# Designing a nanobody against a Neisseriaceae cytoplasmic protein

The surface this nanobody covers on its target, a cytoplasmic protein from Neisseriaceae, combines an aromatic-rich C-terminal end, a stretch of helix, and neighboring strands and loops bearing acidic and hydrophobic side chains. All structures and binding outcomes here are computed predictions, not measurements.

Target sequence: MPNRFQVASSSGNKMTNLSTDEALGAAAIAAHQFSFKNKAYLLPPQRCGCFSCLAIFRSTELEEGDFVPEDDGQFTACCPYCGIDSVIGENCGYAITPELLAAMQDYWF

Starting nanobody: QVQLQESGGGLVQAGGSLRLSCAASGSILSKYKMGWYRQAPGKEREFVAGITRKGYTIYADSVKGRFTISRDNDTVYLQMNSLKPEDTAVYYCAATRSSFWDRGGRYAYWGQGTQVTVSS

This is the structural model for those sequences.
């Protein structure tokens, strides 16, 4: 399936509404919602990233011990490398890139 | 060890102002995002305001427009204007590594707290 957040490879013609920096910042804010209560969403194999330590990894590296319970019985993933509750996966529709993760680190940490 | 010390609390009339300070080592401020939380008697601790290492700020809806969080190299501040009786609480400074401000306690170091009392 195509990535919901697809960065066009063609030069610049979709930039008329937002600059590249503005679009990246908006994505960094919006993508955060997919780091919460995300165990079920992360079950399919997918590319994941941690916006605390900037690791990029496969969701299959997550183990039962990497999830913390939330107050309604759902679970939130913690990074298998740094232990922080800052994991997102590509099936949220945002490409998991070093640039997105760094922007998220700057905004959320 | 991480050490946080709040100051600046006190008694103030409704409509008044207070400025809270949280002394922290410079290495704490370079490694942790910082937040203010408060706890009124009989209630759970709640998030008030936060500031990231890069200076991004966020506020609870109940204080937005009235409170301002800021920082320098070794101190985090909370300027509280237009205070209301419902702002009465013990205010805690926290250094946290959680990505969620409302889950700040998950990975947090806490100060001892400073009492703010707003009389009507």
């Amino acid at each position: 399936m195509p990535n919901r957040f697809q960065v066009a490879s063609s030069s610049g013609n979709k930039m008329t509404n937002l600059s590249t920096d503005e679009a990246l910042g908006a994505a960094a804010i919006a993508a955060h919602q997919f780091s919460f209560k995300n165990k079920a969403y992360l079950l399919p194999p997918q590319r994941c990233g941690c916006f605390s330590c900037l690791a990029i990894f496969r969701s299959t590296e997550l183990e039962e011990g990497d999830f913390v319970p939330e107050d309604d019985g759902q679970f939130t993933a913690c990074c298998p490398y740094c232990g922080i509750d800052s994991v997102i996966g590509e099936n949220c529709g945002y490409a998991i890139t070093p640039e997105l993760l760094a922007a998220m680190q700057d905004y959320w940490f | 060890q991480v050490q946080l010390q709040e100051s600046g609390g006190g008694l103030v009339q409704a409509g008044g102002s207070l400025r809270l300070s949280c002394a922290a080592s410079g290495s704490i401020l370079s490694k942790y995002k910082m937040g203010w939380y408060r706890q009124a008697p009989g209630k759970e601790r709640e998030f008030v305001a936060g500031i990231t290492r890069k200076g991004y700020t966020i506020y609870a809806d109940s204080v937005k427009g009235r409170f301002t969080i800021s920082r320098d190299n070794d101190t985090v501040y909370l300027q509280m204007n237009s205070l209301k009786p419902e702002d009465t609480a013990v205010y805690y400074c926290a250094a946290t590594r959680s990505s969620f401000w409302d889950r700040g306690g998950r990975y947090a170091y806490w100060g001892q707290g400073t009492q703010v009392t707003v009389s009507s």

Numbering is sequential along each chain, not by an antibody scheme. The binding loops CDR1 and CDR2 meet the target's C-terminal end, Asp106 to Phe109, while CDR3 covers the patch around target His32 and Asp85. Each round mutates the parent sequence, the best design so far.

Round 1. Tyr56Arg replaces a CDR2 ring that rests against target Asp106 and Tyr107. Versus the parent sequence, it is predicted to bind about equally well. Arginine keeps the Tyr107 contact but forms no salt bridge with Asp106, suggesting that the added charge buys little. Tyrosine stays.

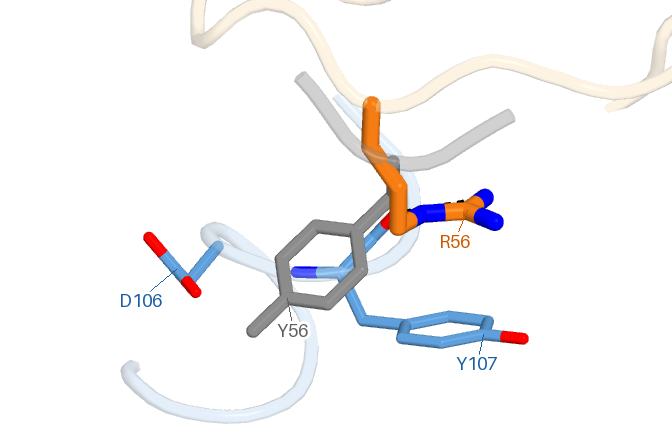
Tyr56Arg beside target Asp106 and Tyr107, with the old side chain gray, the new one orange and target residues blue. In every panel, a dashed line is a polar contact in that particular model; a bond that most other predictions lack is treated as absent in the text.

Round 2. Lys33Ile and Arg103Tyr come together. In CDR1, Lys33 hydrogen-bonds to the backbone of target Trp108 and touches Phe109; in CDR3, Arg103 touches target Phe36 and forms a salt bridge with Glu70. If we introduce both, the prediction is much looser binding. No reliable pose emerges. Losing the polar interactions may be responsible, but neither mutation can be singled out.

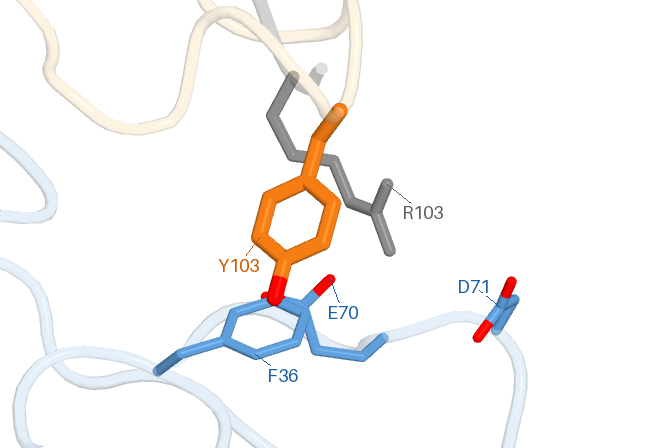
Arg103Tyr laid onto the earlier pose, with target Phe36, Glu70 and Asp71.

Round 3. Arg53Pro changes a CDR2 residue that lies against target Phe109 and shares a backbone-to-backbone hydrogen bond with it. After this mutation, the binder is expected to hold on far more loosely than the parent sequence does. It cannot be placed with confidence. Proline lacks an amide hydrogen and restricts the backbone, so it plausibly disrupts that pairing.

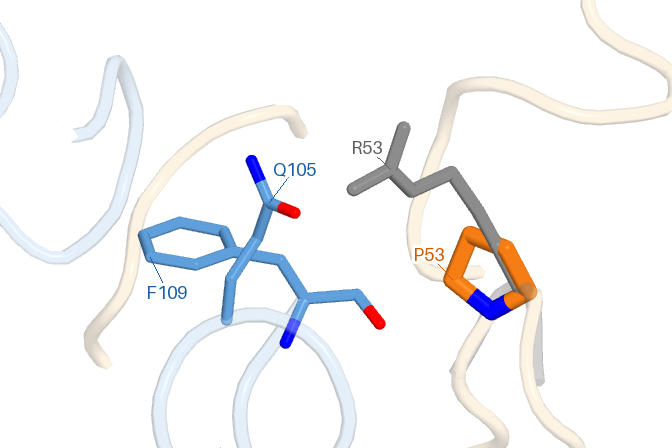
Arg53Pro laid onto the earlier pose, with target Gln105 and Phe109.

Round 4. Arg97Tyr alters a CDR3 contact with target Ile84. Versus the parent sequence, predicted binding is worse. Tyrosine still touches Ile84, but the pose shifts: binder Arg106 loses its salt bridge to target Asp85, and binder Tyr107 its hydrogen bond to target Gly83. The rigid ring may fit only at its neighbors' expense.

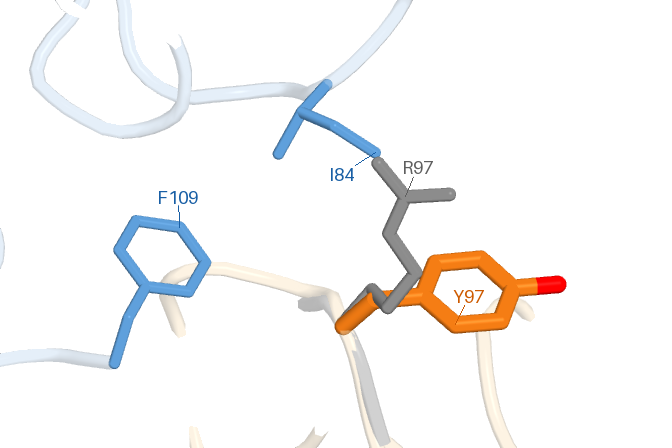
Arg97Tyr with target Ile84 and Phe109, the old binder laid onto the new pose.

Round 5. Arg53Met changes the residue paired with target Phe109, while Phe100Tyr adds a hydroxyl to a CDR3 ring nestled among target His32, Ser35, Phe36 and Asp85. If we introduce both, we see looser predicted binding. Met53 preserves the old contacts. Tyr100 gains hydrogen bonds to target His32, Ser35 and Phe36 but leaves Asp85, and binder Thr52 loses its hydrogen bond to target Phe109. The new bonds may not repay the cost of stripping water from the hydroxyl, though either mutation could be responsible.

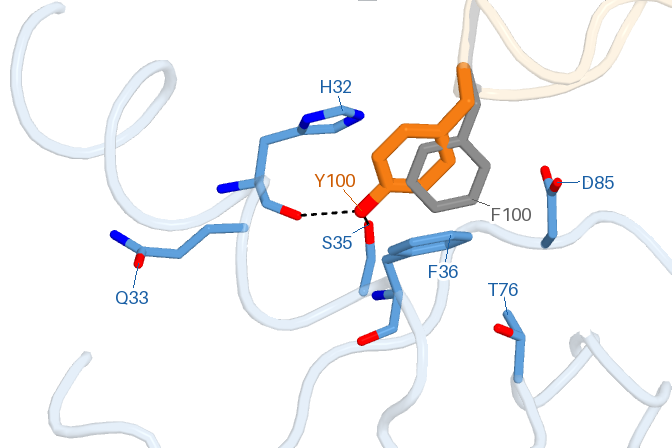
Phe100Tyr with target His32, Gln33, Ser35, Phe36, Thr76 and Asp85.

Round 6. Ser99Ala and Tyr107Trp both lie in CDR3. Ser99 sits against target Phe51, Ser86 and Phe109, hydrogen-bonding to His32 and Asp85 through its backbone and to Asp85 through its hydroxyl. Binder Tyr107 touches target Ile84 and Asp85 and bonds to the Gly83 backbone. After these mutations, the binder is predicted to hold on more tightly, and both enter the parent sequence. Ala99 keeps the backbone bonds and packing, while Trp107 gives up the Gly83 bond and reaches target Cys78. The pose shifts, with binder Arg103 gaining a salt bridge to target Asp85 as binder Arg106 loses its bridges to Glu70 and Asp85. Better nonpolar packing is a plausible cause, but the credit cannot be divided.

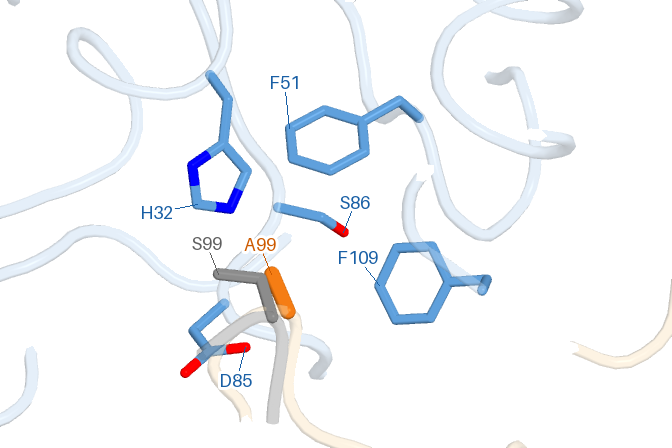
Ser99Ala with target His32, Phe51, Asp85, Ser86 and Phe109, the old binder laid onto the new pose.

Round 7. Arg103Lys shortens the side chain now bridging target Glu70 and Asp85. Versus the parent sequence, modelled binding is about the same. Lysine touches target Phe36 instead, and in a shifted pose binder Arg106 takes over both salt bridges. The two basic positions seem able to cover for each other. Arg103 stays.

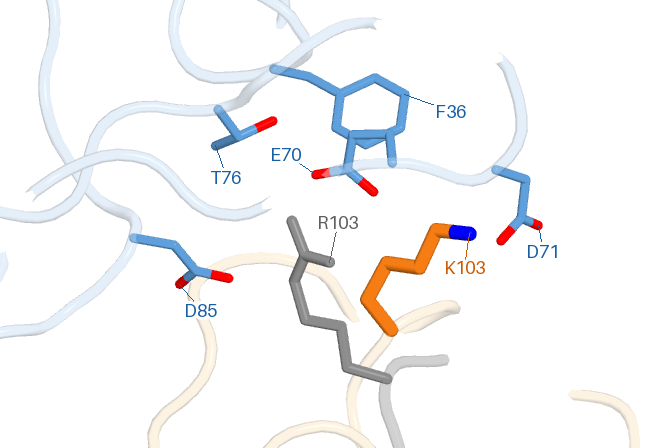
Arg103Lys with target Phe36, Glu70, Asp71, Thr76 and Asp85.

Round 8. Thr52Arg lengthens a CDR2 side chain tucked against target Trp108 and Phe109. If we introduce it, we see much looser computed binding. Arginine adds packing and a hydrogen bond to target Tyr107, but the pose moves and binder Lys33 loses contact with target Phe109. The site probably lacks room for so long a residue.

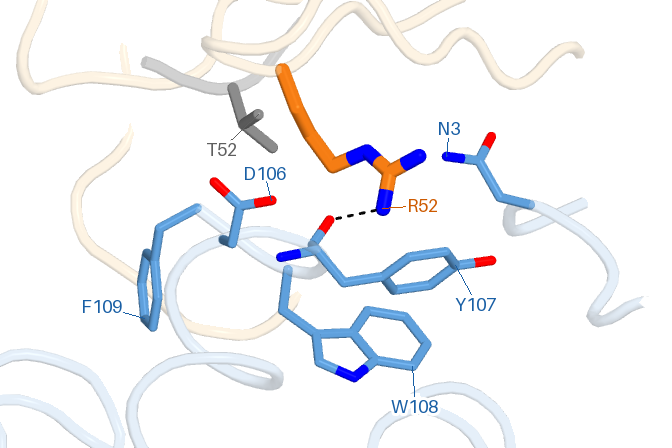
Thr52Arg with target Asn3, Asp106, Tyr107, Trp108 and Phe109.

Round 9. Gly105Tyr puts a ring at a CDR3 position with no persistent target contact. After this mutation, the binder is predicted to grip more tightly, and Tyr105 joins the parent sequence. It makes no lasting contact either, but the pose shifts: binder Arg106 regains salt bridges to target Glu70 and Asp85, while binder Arg103 trades Asp85 for Phe36. Replacing flexible glycine may steady the loop. The bridges alone are an incomplete explanation, since round 7 also restores them.

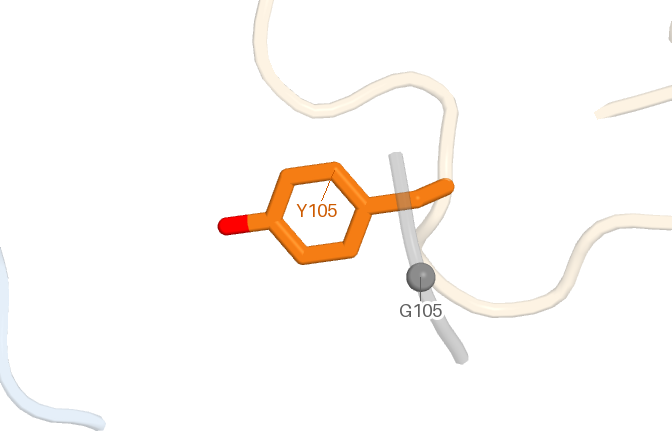
Gly105Tyr, with no target residue close enough to draw.

Round 10. Phe100Pro removes the ring lying among target His32, Ser35, Phe36 and Asp85. Versus the parent sequence, it is predicted to bind far worse. No dependable pose is found. Proline probably both empties this patch and distorts the loop.

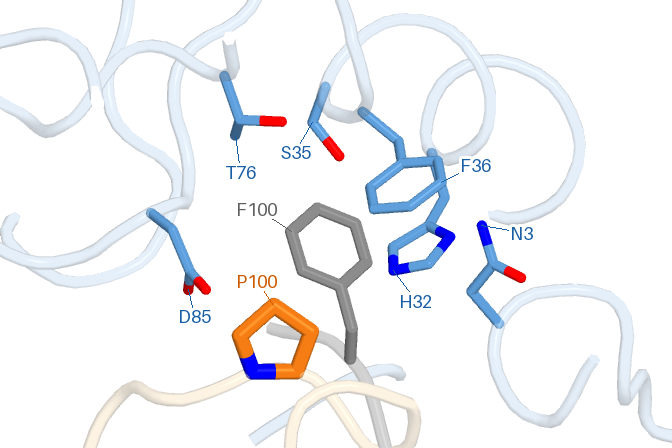
Phe100Pro laid onto the earlier pose, with target Asn3, His32, Ser35, Phe36, Thr76 and Asp85.

Round 11. Phe100Ser replaces the same ring, while Trp107Tyr reverts a residue now touching target Cys78, Gly83, Ile84 and Asp85. If we introduce both, expected binding is much looser. Ser100 only grazes target His32; binder Tyr107 recovers the Gly83 hydrogen bond but packs only against Ile84. Binder Ser98 also loses its bond to target Asp85. Reduced aromatic packing is the likely cause, with each mutation's share unknown.

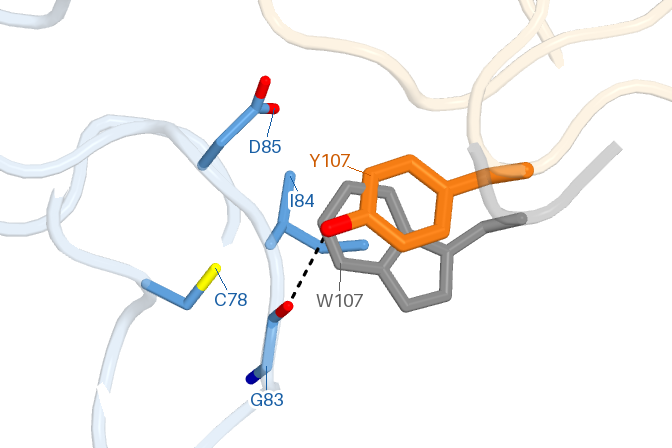
Trp107Tyr with target Cys78, Gly83, Ile84 and Asp85.

Round 12. Tyr56Arg returns in the updated parent sequence, where tyrosine still touches target Asp106 and Tyr107. After this mutation, the modelled binder holds on about as tightly. Again only the Tyr107 contact remains, suggesting that the ring is dispensable. The mutation is not carried forward.

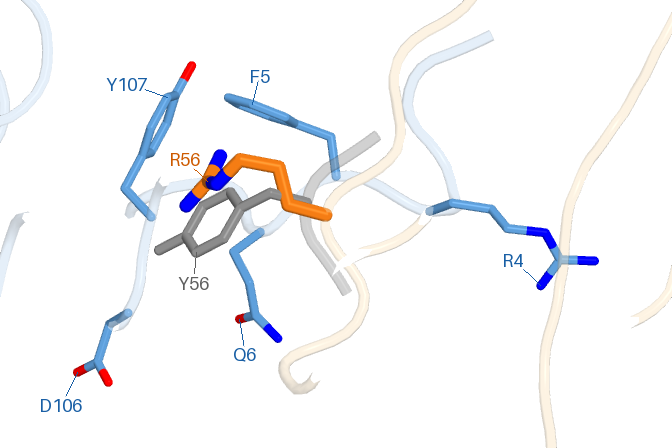
Tyr56Arg with target Arg4, Phe5, Gln6, Asp106 and Tyr107.

Round 13. Trp107Gly deletes the side chain covering target Cys78, Gly83, Ile84 and Asp85. Versus the parent sequence, computed binding is far worse. Glycine maintains no contact with the target. This single change suggests that the ring's packing matters, although added backbone flexibility may contribute.

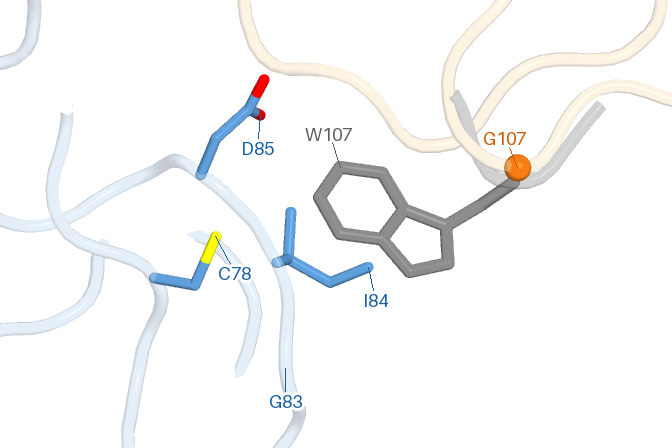
Trp107Gly with target Cys78, Gly83, Ile84 and Asp85.

Round 14. Thr52Ile places a somewhat larger, nonpolar residue where threonine meets target Trp108 and Phe109. If we introduce it, predicted binding is much looser. There is no trustworthy pose to inspect. Together with round 8, this suggests a need for threonine's small size, its hydroxyl, or both.

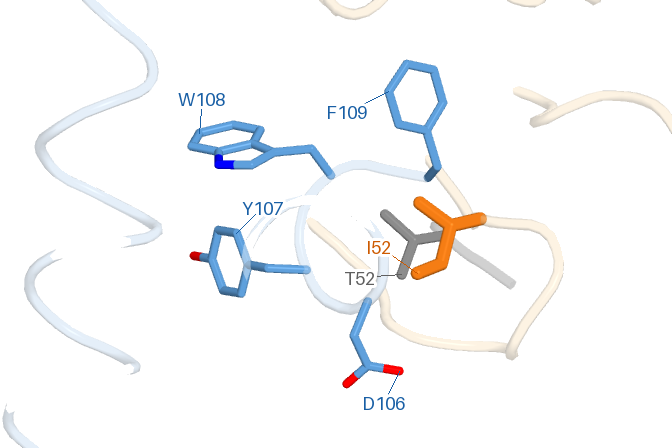
Thr52Ile with target Asp106, Tyr107, Trp108 and Phe109.

Round 15. Ile58Ala trims a CDR2 residue that has no consistent contact with the target. After this mutation, the binder is predicted to hold on more tightly, and Ala58 enters the parent sequence. Alanine makes no steady contact either, so the contacts do not explain the gain.

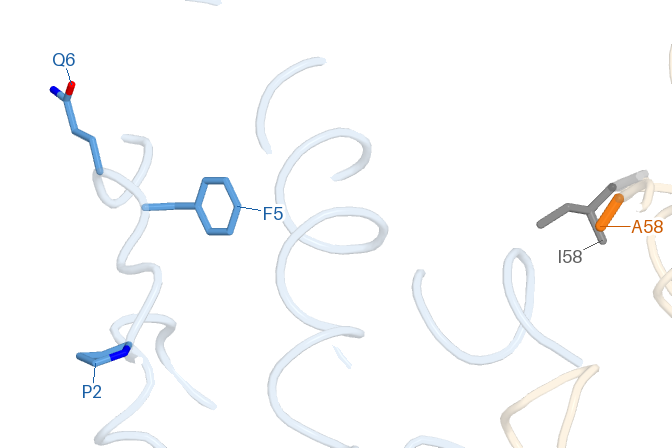
Ile58Ala with target Pro2, Phe5 and Gln6.

Round 16. Thr52Phe and Phe100Trp enlarge two residues. Thr52 touches target Trp108 and Phe109 and now bonds to the latter's backbone; Phe100 meets target His32, Ser35, Phe36 and Asp85. Versus the parent sequence, the pair is predicted to bind far worse. Phe52 reaches target Tyr107 but loses the hydrogen bond. Trp100 reaches target Gln33 and bonds to Ser35 but leaves Asp85. Crowding at position 52 would fit earlier rounds, though tryptophan may also contribute.

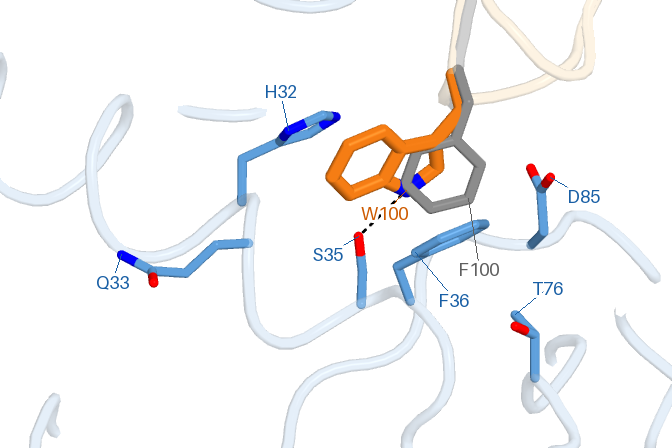
Phe100Trp with target His32, Gln33, Ser35, Phe36, Thr76 and Asp85.

The best design overall comes from round 15 and carries Ile58Ala, Ser99Ala, Gly105Tyr and Tyr107Trp. It is predicted to bind far better than the starting nanobody, with a confidently modelled interface.

Final nanobody: QVQLQESGGGLVQAGGSLRLSCAASGSILSKYKMGWYRQAPGKEREFVAGITRKGYTAYADSVKGRFTISRDNDTVYLQMNSLKPEDTAVYYCAATRSAFWDRGYRWAYWGQGTQVTVSS

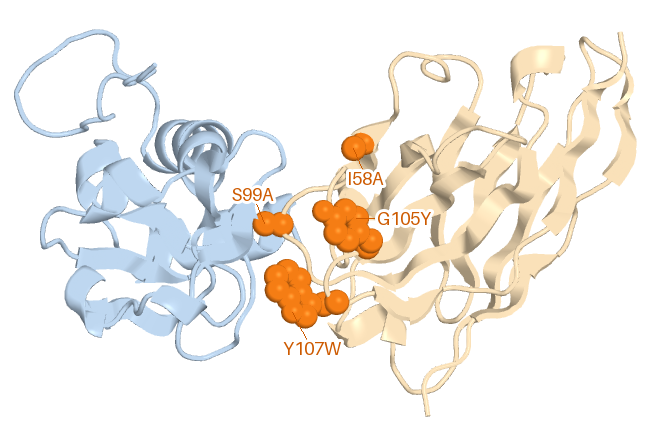
The final complex, with the target pale blue, the binder pale orange and side chains that differ from the start as orange spheres.

At the target's C-terminal end, the predictions favor a binder with compact Thr52 and a backbone at position 53 able to pair with target Phe109, with binder Lys33 alongside. In CDR3, they favor small Ala99 together with broad Trp107, and Phe100 against target His32 and Phe36. Basic residues at binder positions 103 and 106 complement target Glu70 and Asp85, and arginine is preferred to tyrosine at 97. Binder Tyr105 and Ala58 help without steady contact, while position 56 accepts tyrosine or arginine. The predictions argue against proline at 53 or 100, larger residues at 52, and removing the ring at 107. Every design replacing Phe100 fares worse, although only proline is tested alone, and extra hydrogen bonds there are no guarantee of tighter predicted binding.